Student: The target is a bacterial DNA-binding protein, or possibly one domain of it: MTEAARVQPATGELCLPLADDLLRGADAIAEFIFGSAKHRRKIYYYANDAKIRMPHFRIGSVICARKSTLLEWVSRQENMR

The starting binder is a nanobody, numbered sequentially along its chain: EVQLVESGGGLVQPGGSLRLSCAASGFTFSNMYMSWVRQAPGKGLEWVAVINWNSRKIDYVDSVKGRFTISRDNAKKSLYLQMNSLRAEDTAVYYCARVTLLTLFQGPDDAVRGQGTLVTVSS

The predicted pose of the binder on its target:
Amino acid sequence: MTEAARVQPATGELCLPLADDLLRGADAIAEFIFGSAKHRRKIYYYANDAKIRMPHFRIGSVICARKSTLLEWVSRQENMR
Amino acid sequence: EVQLVESGGGLVQPGGSLRLSCAASGFTFSNMYMSWVRQAPGKGLEWVAVINWNSRKIDYVDSVKGRFTISRDNAKKSLYLQMNSLRAEDTAVYYCARVTLLTLFQGPDDAVRGQGTLVTVSS
């Protein structure tokens, strides 16, 4: 029961698509959404204080986000009107 | 600072082909949507094609589907547009554009773009 369920995928393709989908740090997220790392303060606002919070997670103190979930988050903002 | 330099435009007869190239710098190319936009004489900017960071999501304006192919090389920070079966109505200045997530929904006027390359399709 347990040992067969633990066999790792031979390809590891899930890790590669996730790595390609990852933005690490407020600067990278700000560039992706707004076009410049100078908008990094907006990233902390949207992560912590916005009514519909930006999807994110942290690795240590470093804020991270996935490009795909950010696309969905922005799409939701447009549709809320 | 963002720089986008287009090349490959020129004069071509109807039915001909051209390949446009764009060299990008000043941003993390492999993280961004990229696009070709065009402006025909006396007209506004029009999305031609859009490609996401890993080339898995590609869209075209209907008038070029089946004739144009957008592609990118993230290692070379380069964007390409292969244009086949060119028509007179494809005559325009073509711009390489870096597209933020928000500009993807707002339209091509807000996209950072280069100086453009002229494509003229004429008999």
């Amino acid at each position: 029961m347990t040992e067969a369920a633990r066999v790792q995928p031979a390809t590891g393709e899930l890790c590669l698509p996730l790595a390609d989908d990852l933005l690490r740090g407020a600067d990278a997220i700000a560039e992706f959404i707004f076009g410049s790392a100078k908008h990094r303060r907006k990233i902390y606002y949207y992560a912590n204080d916005a009514k519909i919070r930006m999807p994110h997670f942290r690795i240590g103190s470093v804020i991270c986000a996935r490009k795909s979930t950010l696309l969905e988050w922005v799409s939701r903002q447009e549709n809320m009107r | 600072e963002v720089q986008l330099v287009e090349s490959g435009g020129g004069l071509v007869q109807p039915g001909g082909s051209l390949r446009l190239s764009c060299a990008a710098s000043g941003f993390t190319f492999s993280n961004m949507y990229m696009s070709w936009v065009r402006q025909a004489p006396g007209k506004g900017l029009e999305w031609v094609a859009v490609i996401n960071w890993n080339s898995r999501k590609i869209d075209y304006v209907d008038s070029v589907k089946g004739r144009f192919t957008i592609s990118r090389d993230n290692a070379k920070k380069s964007l390409y547009l292969q244009m086949n079966s060119l028509r007179a109505e494809d005559t325009a200045v073509y711009y390489c554009a870096r597209v933020t997530l928000l500009t993807l929904f707002q339209g091509p006027d807000d996209a950072v773009r280069g100086q453009g390359t002229l494509v003229t399709v004429s008999s």

Where does it sit?

Tutor: On a largely helical, hydrophobic patch formed by target F32, I33, F34, L70, L71 and V74, with charged residues such as D20, E31, K67 and E78 around it. All the structures and outcomes here are computed predictions, unverified by measurement.

Student: Binder T100, in CDR3, touches target F34 and hydrogen-bonds to the I33 backbone. T100S: keep or toss?

Tutor: Keep; predicted binding improves, and this design becomes the reference. Serine stays against F34 without the hydrogen bond, while target E31 trades a hydrogen bond with binder T28 for a salt bridge with binder R98. Dropping a methyl group may let the loop settle differently.

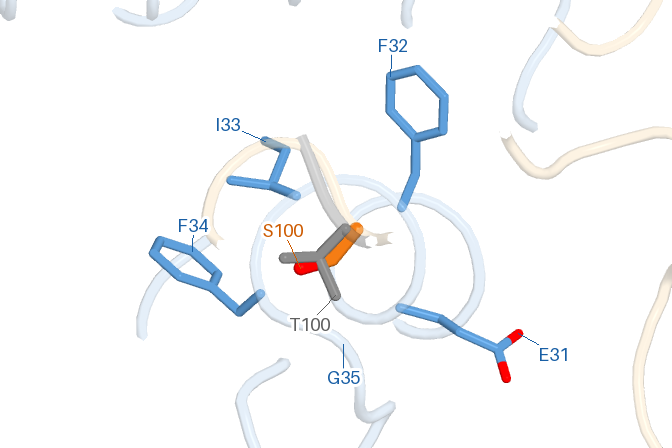
T100S beside target E31 through G35, with the old side chain gray, the new one orange and target residues blue. Only one of the repeated predictions is pictured each time, with dashes for its possible hydrogen bonds; the text follows the consensus of the predictions, so the two can differ.

Student: Besides pairing with E31, R98 in CDR3 hydrogen-bonds to the target's G35 backbone. Would R98Y be a gain or a loss?

Tutor: Neither one, as modelled, so R98 stays. Tyrosine keeps the G35 bond and rests against that residue. The salt bridge goes, but binder T28 regains its bond to E31, which may compensate.

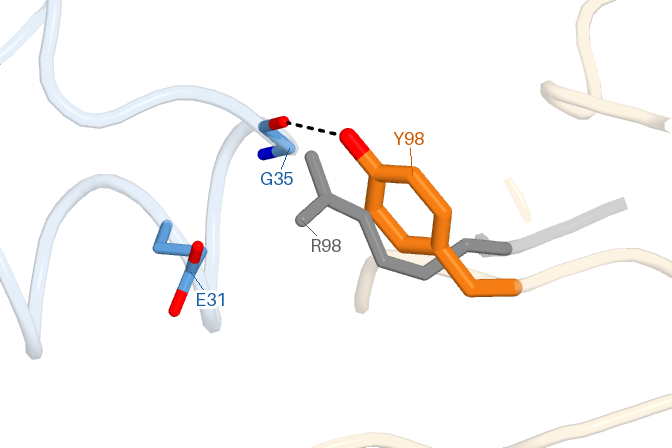
R98Y with target E31 and G35.

Student: CDR3's L102 touches target F34 and pairs backbone to backbone with I33. What would you expect L102Y to do to binding?

Tutor: Probably nothing, and the reference stands. The F34 contact disappears, but the backbone hydrogen bond survives, perhaps because it depends little on the side chain.

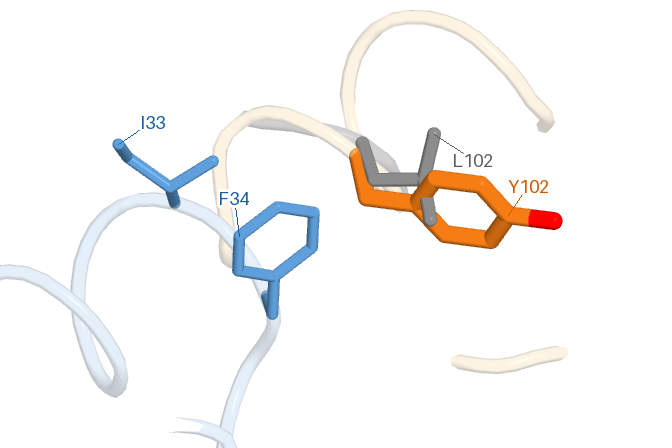
L102Y near target I33 and F34, with the old binder laid onto the new pose.

Student: Binder L101 nestles among target F32, I33, L70, L71 and V74, with backbone bonds to the first two, while R98 holds target E31 and G35. Is R98H/L101Y an upgrade?

Tutor: No, a large predicted downgrade, with no reliable binding pose. Tyrosine may be too big and polar for that hydrophobic cluster, though its effect can't be separated from that of R98H.

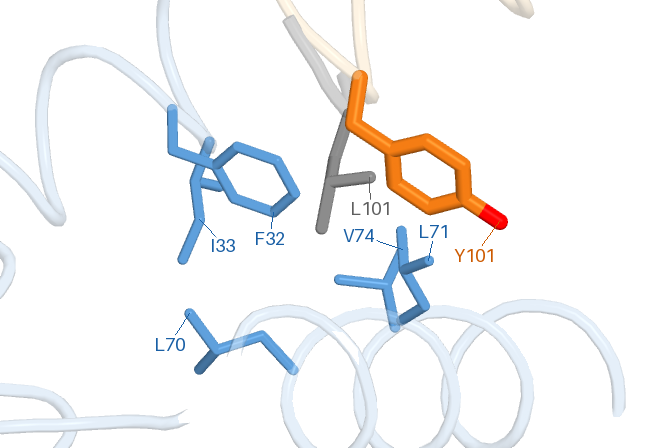
L101Y among target F32, I33, L70, L71 and V74.

Student: M32, in CDR1, lies against target E31 and F32. Keep or toss M32R?

Tutor: Toss; predicted binding is far worse, and the binder's placement becomes uncertain. Despite the nearby glutamate, a charged group probably makes a poor substitute for methionine against F32.

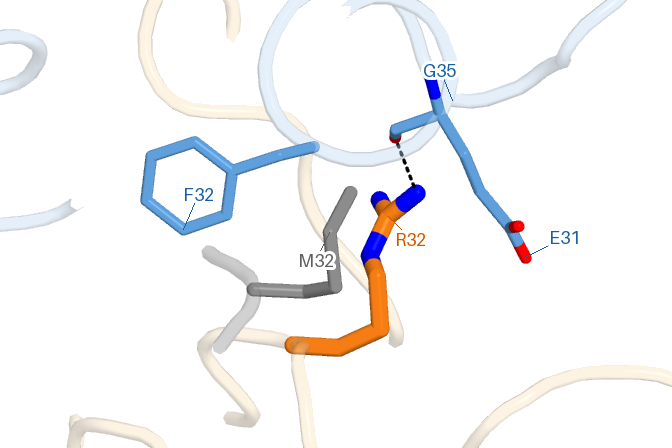
M32R with target E31, F32 and G35.

Student: Q106, in CDR3, has no lasting contact with the target. Would Q106H be a gain or a loss?

Tutor: A predicted gain, and it joins T100S in the reference. Histidine hydrogen-bonds to target E78 and R81 and leans on E78. Its ring can both donate and accept hydrogen bonds, which may suit this oppositely charged pair.

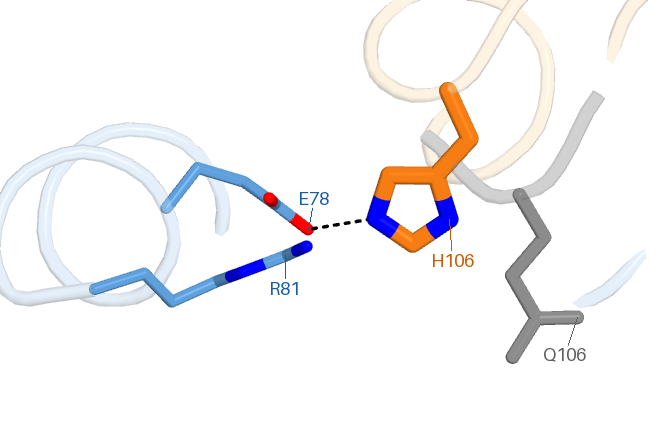
Q106H with target E78 and R81.

Student: W53, in CDR2, rests on target F32 and K67 and hydrogen-bonds to the D20 backbone. What should W53V do to binding?

Tutor: Probably weaken it greatly; no convincing pose emerges. Valine likely can't span the same surface, and it lacks the indole NH that can donate a hydrogen bond.

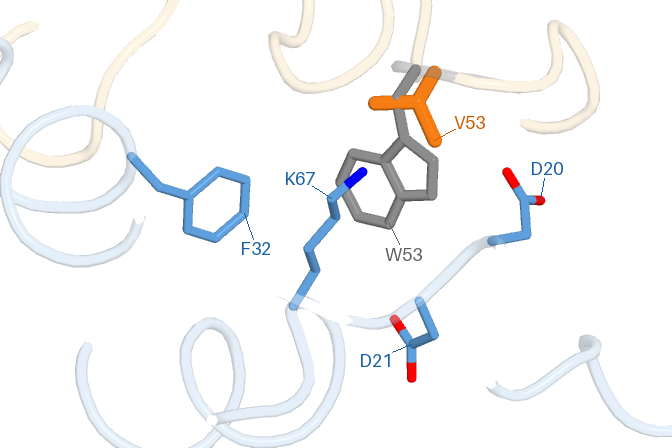
W53V laid onto the earlier design's pose, near target D20, D21, F32 and K67.

Student: K57 in CDR2 makes no consistent contact, and S100 touches target F34. Is K57D/S100G an upgrade?

Tutor: No, a steep downgrade in the predictions. D57 remains unengaged, and G100 only grazes target E31 through G35. Binder L102 gains contact with I33, but W53 loses its bond to target D20 and F105 leaves target L71. Glycine may loosen the loop, although the charge reversal could also contribute.

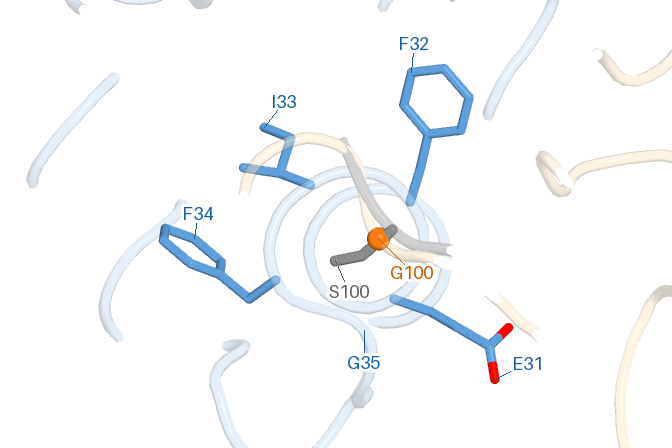
S100G beside target E31 through G35.

Student: Binder M32 contacts target E31 and F32, and R98 bonds to E31 and G35. M32H/R98T: keep or toss?

Tutor: Toss; computed binding worsens sharply, leaving no trustworthy pose. Replacing two partners of E31 together may be too disruptive, but neither mutation can be blamed alone.

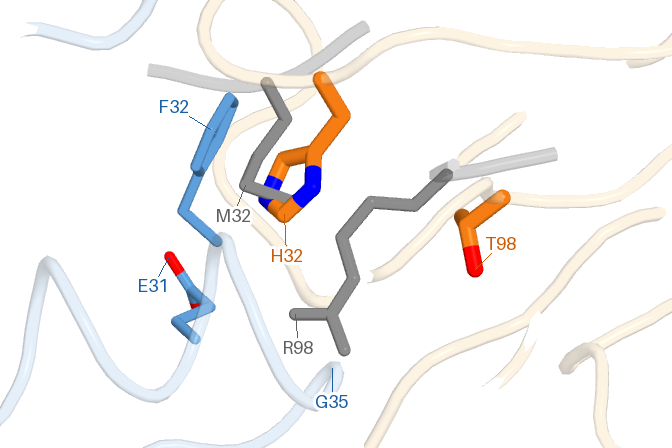
M32H/R98T with target E31, F32 and G35.

Student: F105, in CDR3, lies along a target helix at L71, V74, S75 and E78. Gain or loss for F105H?

Tutor: A large predicted loss. Histidine keeps only the E78 contact, and neighboring binder H106 loses its hold on E78. The smaller, polar ring seems ill suited to L71 and V74.

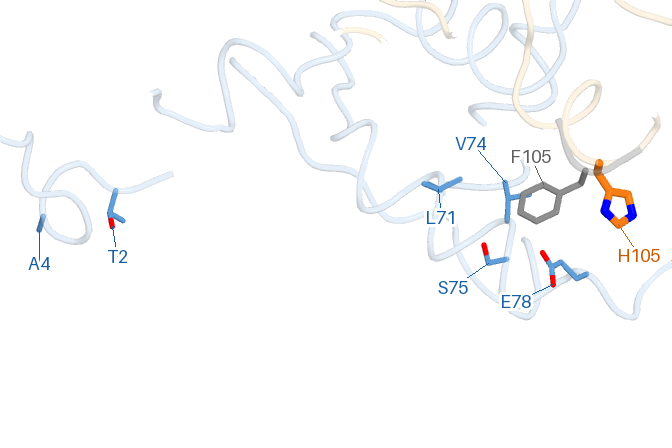
F105H with target residues including L71, V74, S75 and E78.

Student: Binder L102 has its backbone bond to target I33 and touches F34, while T103 has no regular partner. What do you expect from L102I/T103D?

Tutor: Probably stronger binding, and both mutations enter the reference. I102 keeps those contacts and adds packing against I33, possibly because it branches closer to the backbone. D103 finds no regular partner either, so contacts don't reveal its role, and the credit belongs to the pair.

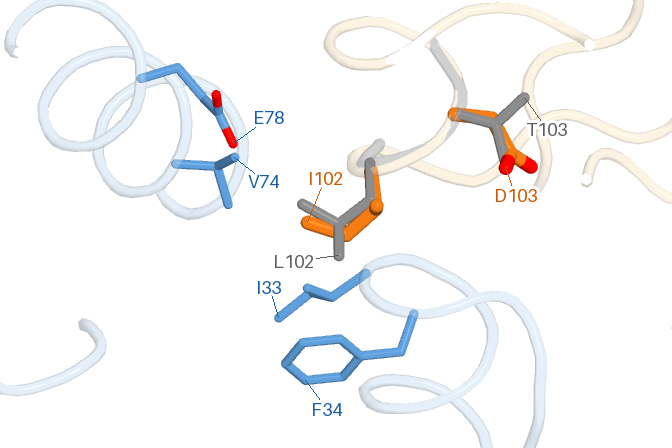
L102I/T103D with target I33, F34, V74 and E78.

Student: Binder S100 touches target F34, and I102 touches both I33 and F34. Is S100F/I102L an upgrade?

Tutor: No, a major predicted downgrade, without a dependable pose. Phenylalanine may overcrowd a spot where serine does better than threonine, though the return to leucine could add to the loss.

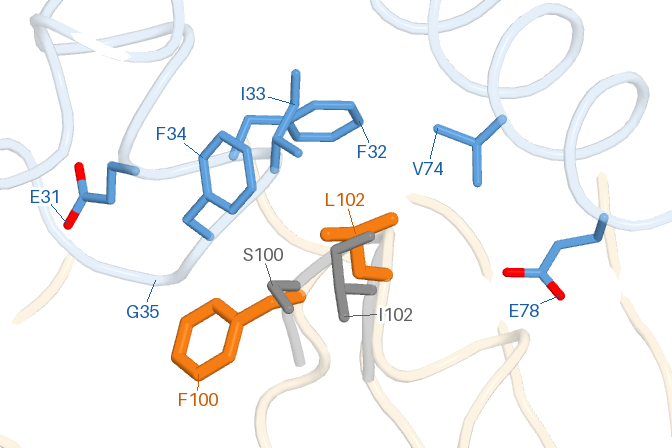
S100F/I102L with target E31 through G35, V74 and E78.

Student: Back to binder F105, against target L71, V74, S75 and E78. Keep or toss F105W?

Tutor: Toss; modelled binding worsens. Tryptophan retains only S75, and binder H106 loses its hydrogen bonds to E78 and R81. The larger ring probably sits differently and shifts its neighbor.

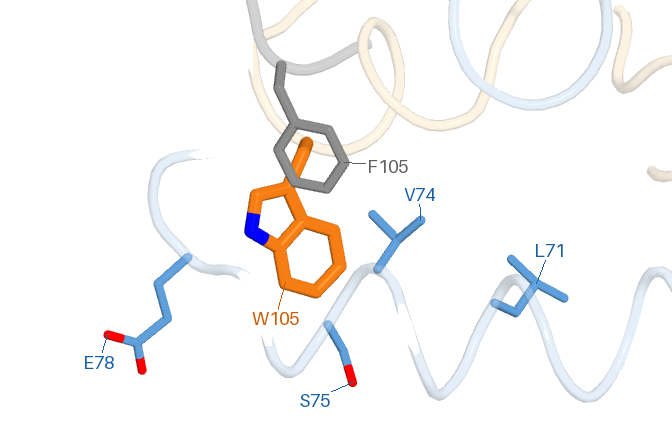
F105W with target L71, V74, S75 and E78.

Student: N31 in CDR1 touches target L23 and K67, hydrogen-bonding to the lysine, and H106 bonds to target E78 and R81. Would N31Q/H106D be a gain or a loss?

Tutor: A heavy predicted loss, with the pose left unresolved. Glutamine may be too long for the K67 bond, and aspartate may be repelled by E78; either or both could be responsible.

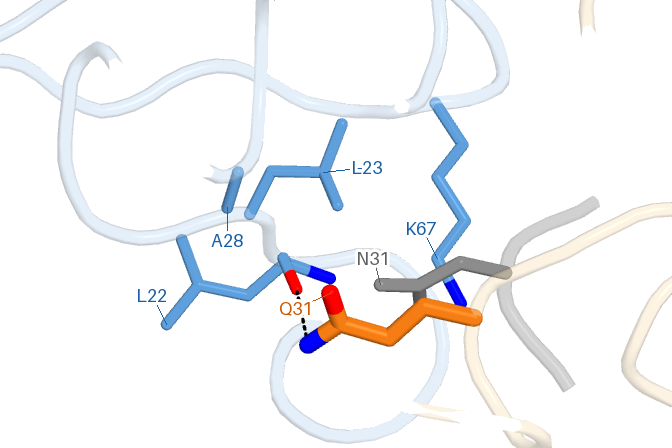
N31Q with target L22, L23, A28 and K67.

Student: The backbone of S30 in CDR1 bonds to target K67, and L101 sits among target F32, I33, L70, L71 and V74. How would S30G/L101H affect binding?

Tutor: Probably weaken it severely, and the binder can't be placed with confidence. A polar ring in that hydrophobic cluster is a plausible cause, but glycine could also unsettle CDR1.

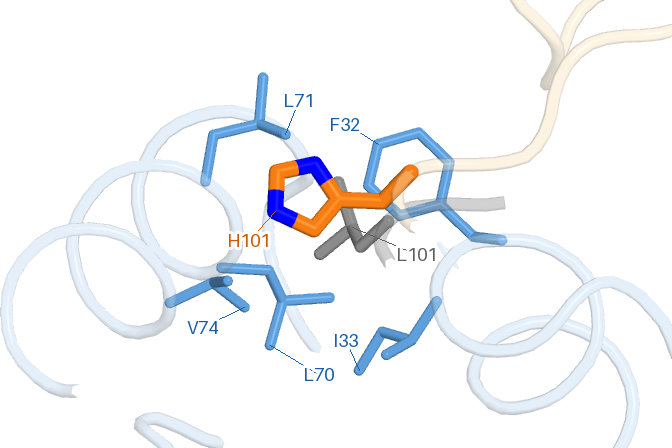
L101H among target F32, I33, L70, L71 and V74.

Student: With binder F105 covering target L71, V74, S75 and E78, is F105L an upgrade?

Tutor: No, a large downgrade as computed. Leucine reaches only V74 and E78, and binder H106 again loses both hydrogen bonds. Together with histidine and tryptophan, this suggests that phenylalanine's size and shape matter as well as its hydrophobicity.

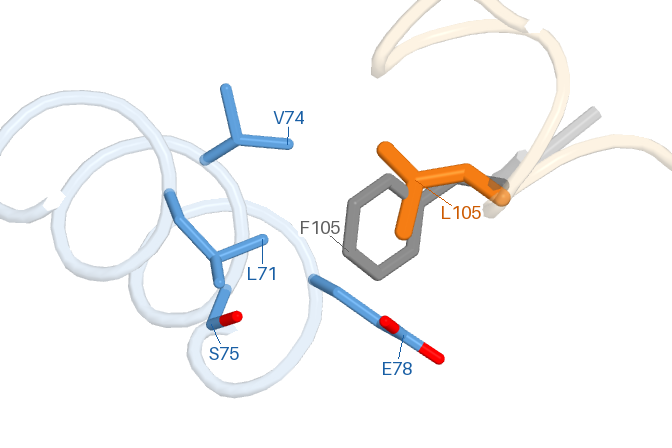
F105L with target L71, V74, S75 and E78.

Student: Binder I102 lies against target I33 and F34, and H106 links target E78 and R81. I102L/H106Q restores both starting residues: keep or toss?

Tutor: Toss; expected binding falls a long way. Leucine keeps the backbone bond and F34 but stops packing against I33, and glutamine makes no stable contact. Both losses probably matter.

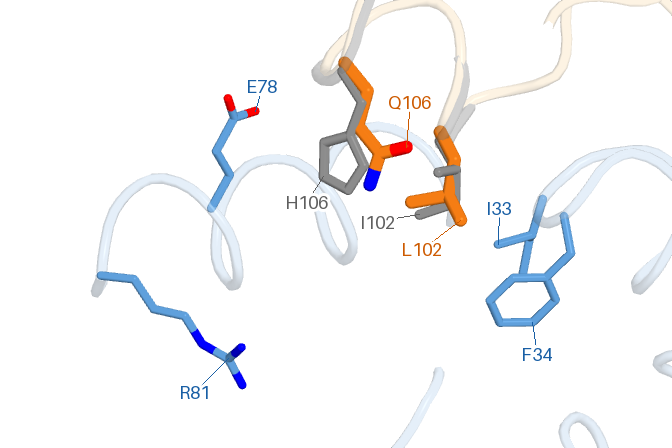
I102L/H106Q with target I33, F34, E78 and R81.

Student: Starting from those same I102 and H106 contacts, would I102L/H106S be a gain or a loss?

Tutor: A large predicted loss. Leucine holds only the backbone bond to target I33, and serine has no steady partner, likely being too short to bridge E78 and R81. Again, the two effects aren't separated.

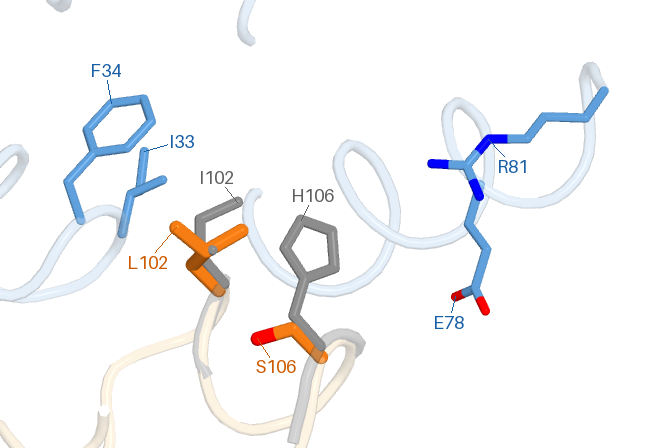
I102L/H106S with target I33, F34, E78 and R81.

Student: Which design is best overall?

Tutor: T100S/L102I/T103D/Q106H, which has a confidently modelled interface and is predicted to bind far better than the start: EVQLVESGGGLVQPGGSLRLSCAASGFTFSNMYMSWVRQAPGKGLEWVAVINWNSRKIDYVDSVKGRFTISRDNAKKSLYLQMNSLRAEDTAVYYCARVSLIDLFHGPDDAVRGQGTLVTVSS

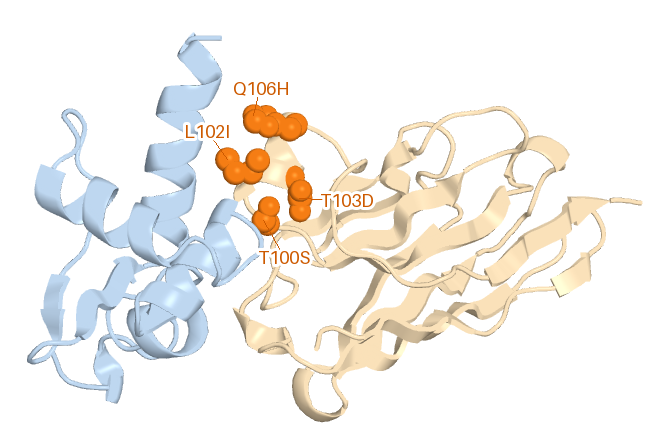
The whole final complex, with the target pale blue, the binder pale orange and side chains that differ from the start as orange spheres.

Student: What does this target want from a binder?

Tutor: The predictions favor a closely fitted hydrophobic center in CDR3: leucine at 101 among target F32, I33, L70, L71 and V74, and phenylalanine at 105 along the helix from L71 to E78. Backbone hydrogen bonds tie binder positions 101 and 102 to target F32 and I33. Around these, they favor a small serine at 100, isoleucine at 102 together with aspartate at 103, and histidine at 106 to bridge target E78 and R81.

In the other loops, binder M32 and W53 cover target F32, while S30 and N31 hydrogen-bond to target K67. There is some latitude at binder 98 and 102, where tyrosine is tolerated and preserves a hydrogen bond to the target's backbone.

The predictions argue against arginine at binder 32, a small side chain at 53, and a larger, smaller or more polar one at 105. Polar rings at 101, glycine or a bulky residue at 100, and replacements for H106 also look unfavorable, though those warnings come largely from paired mutations.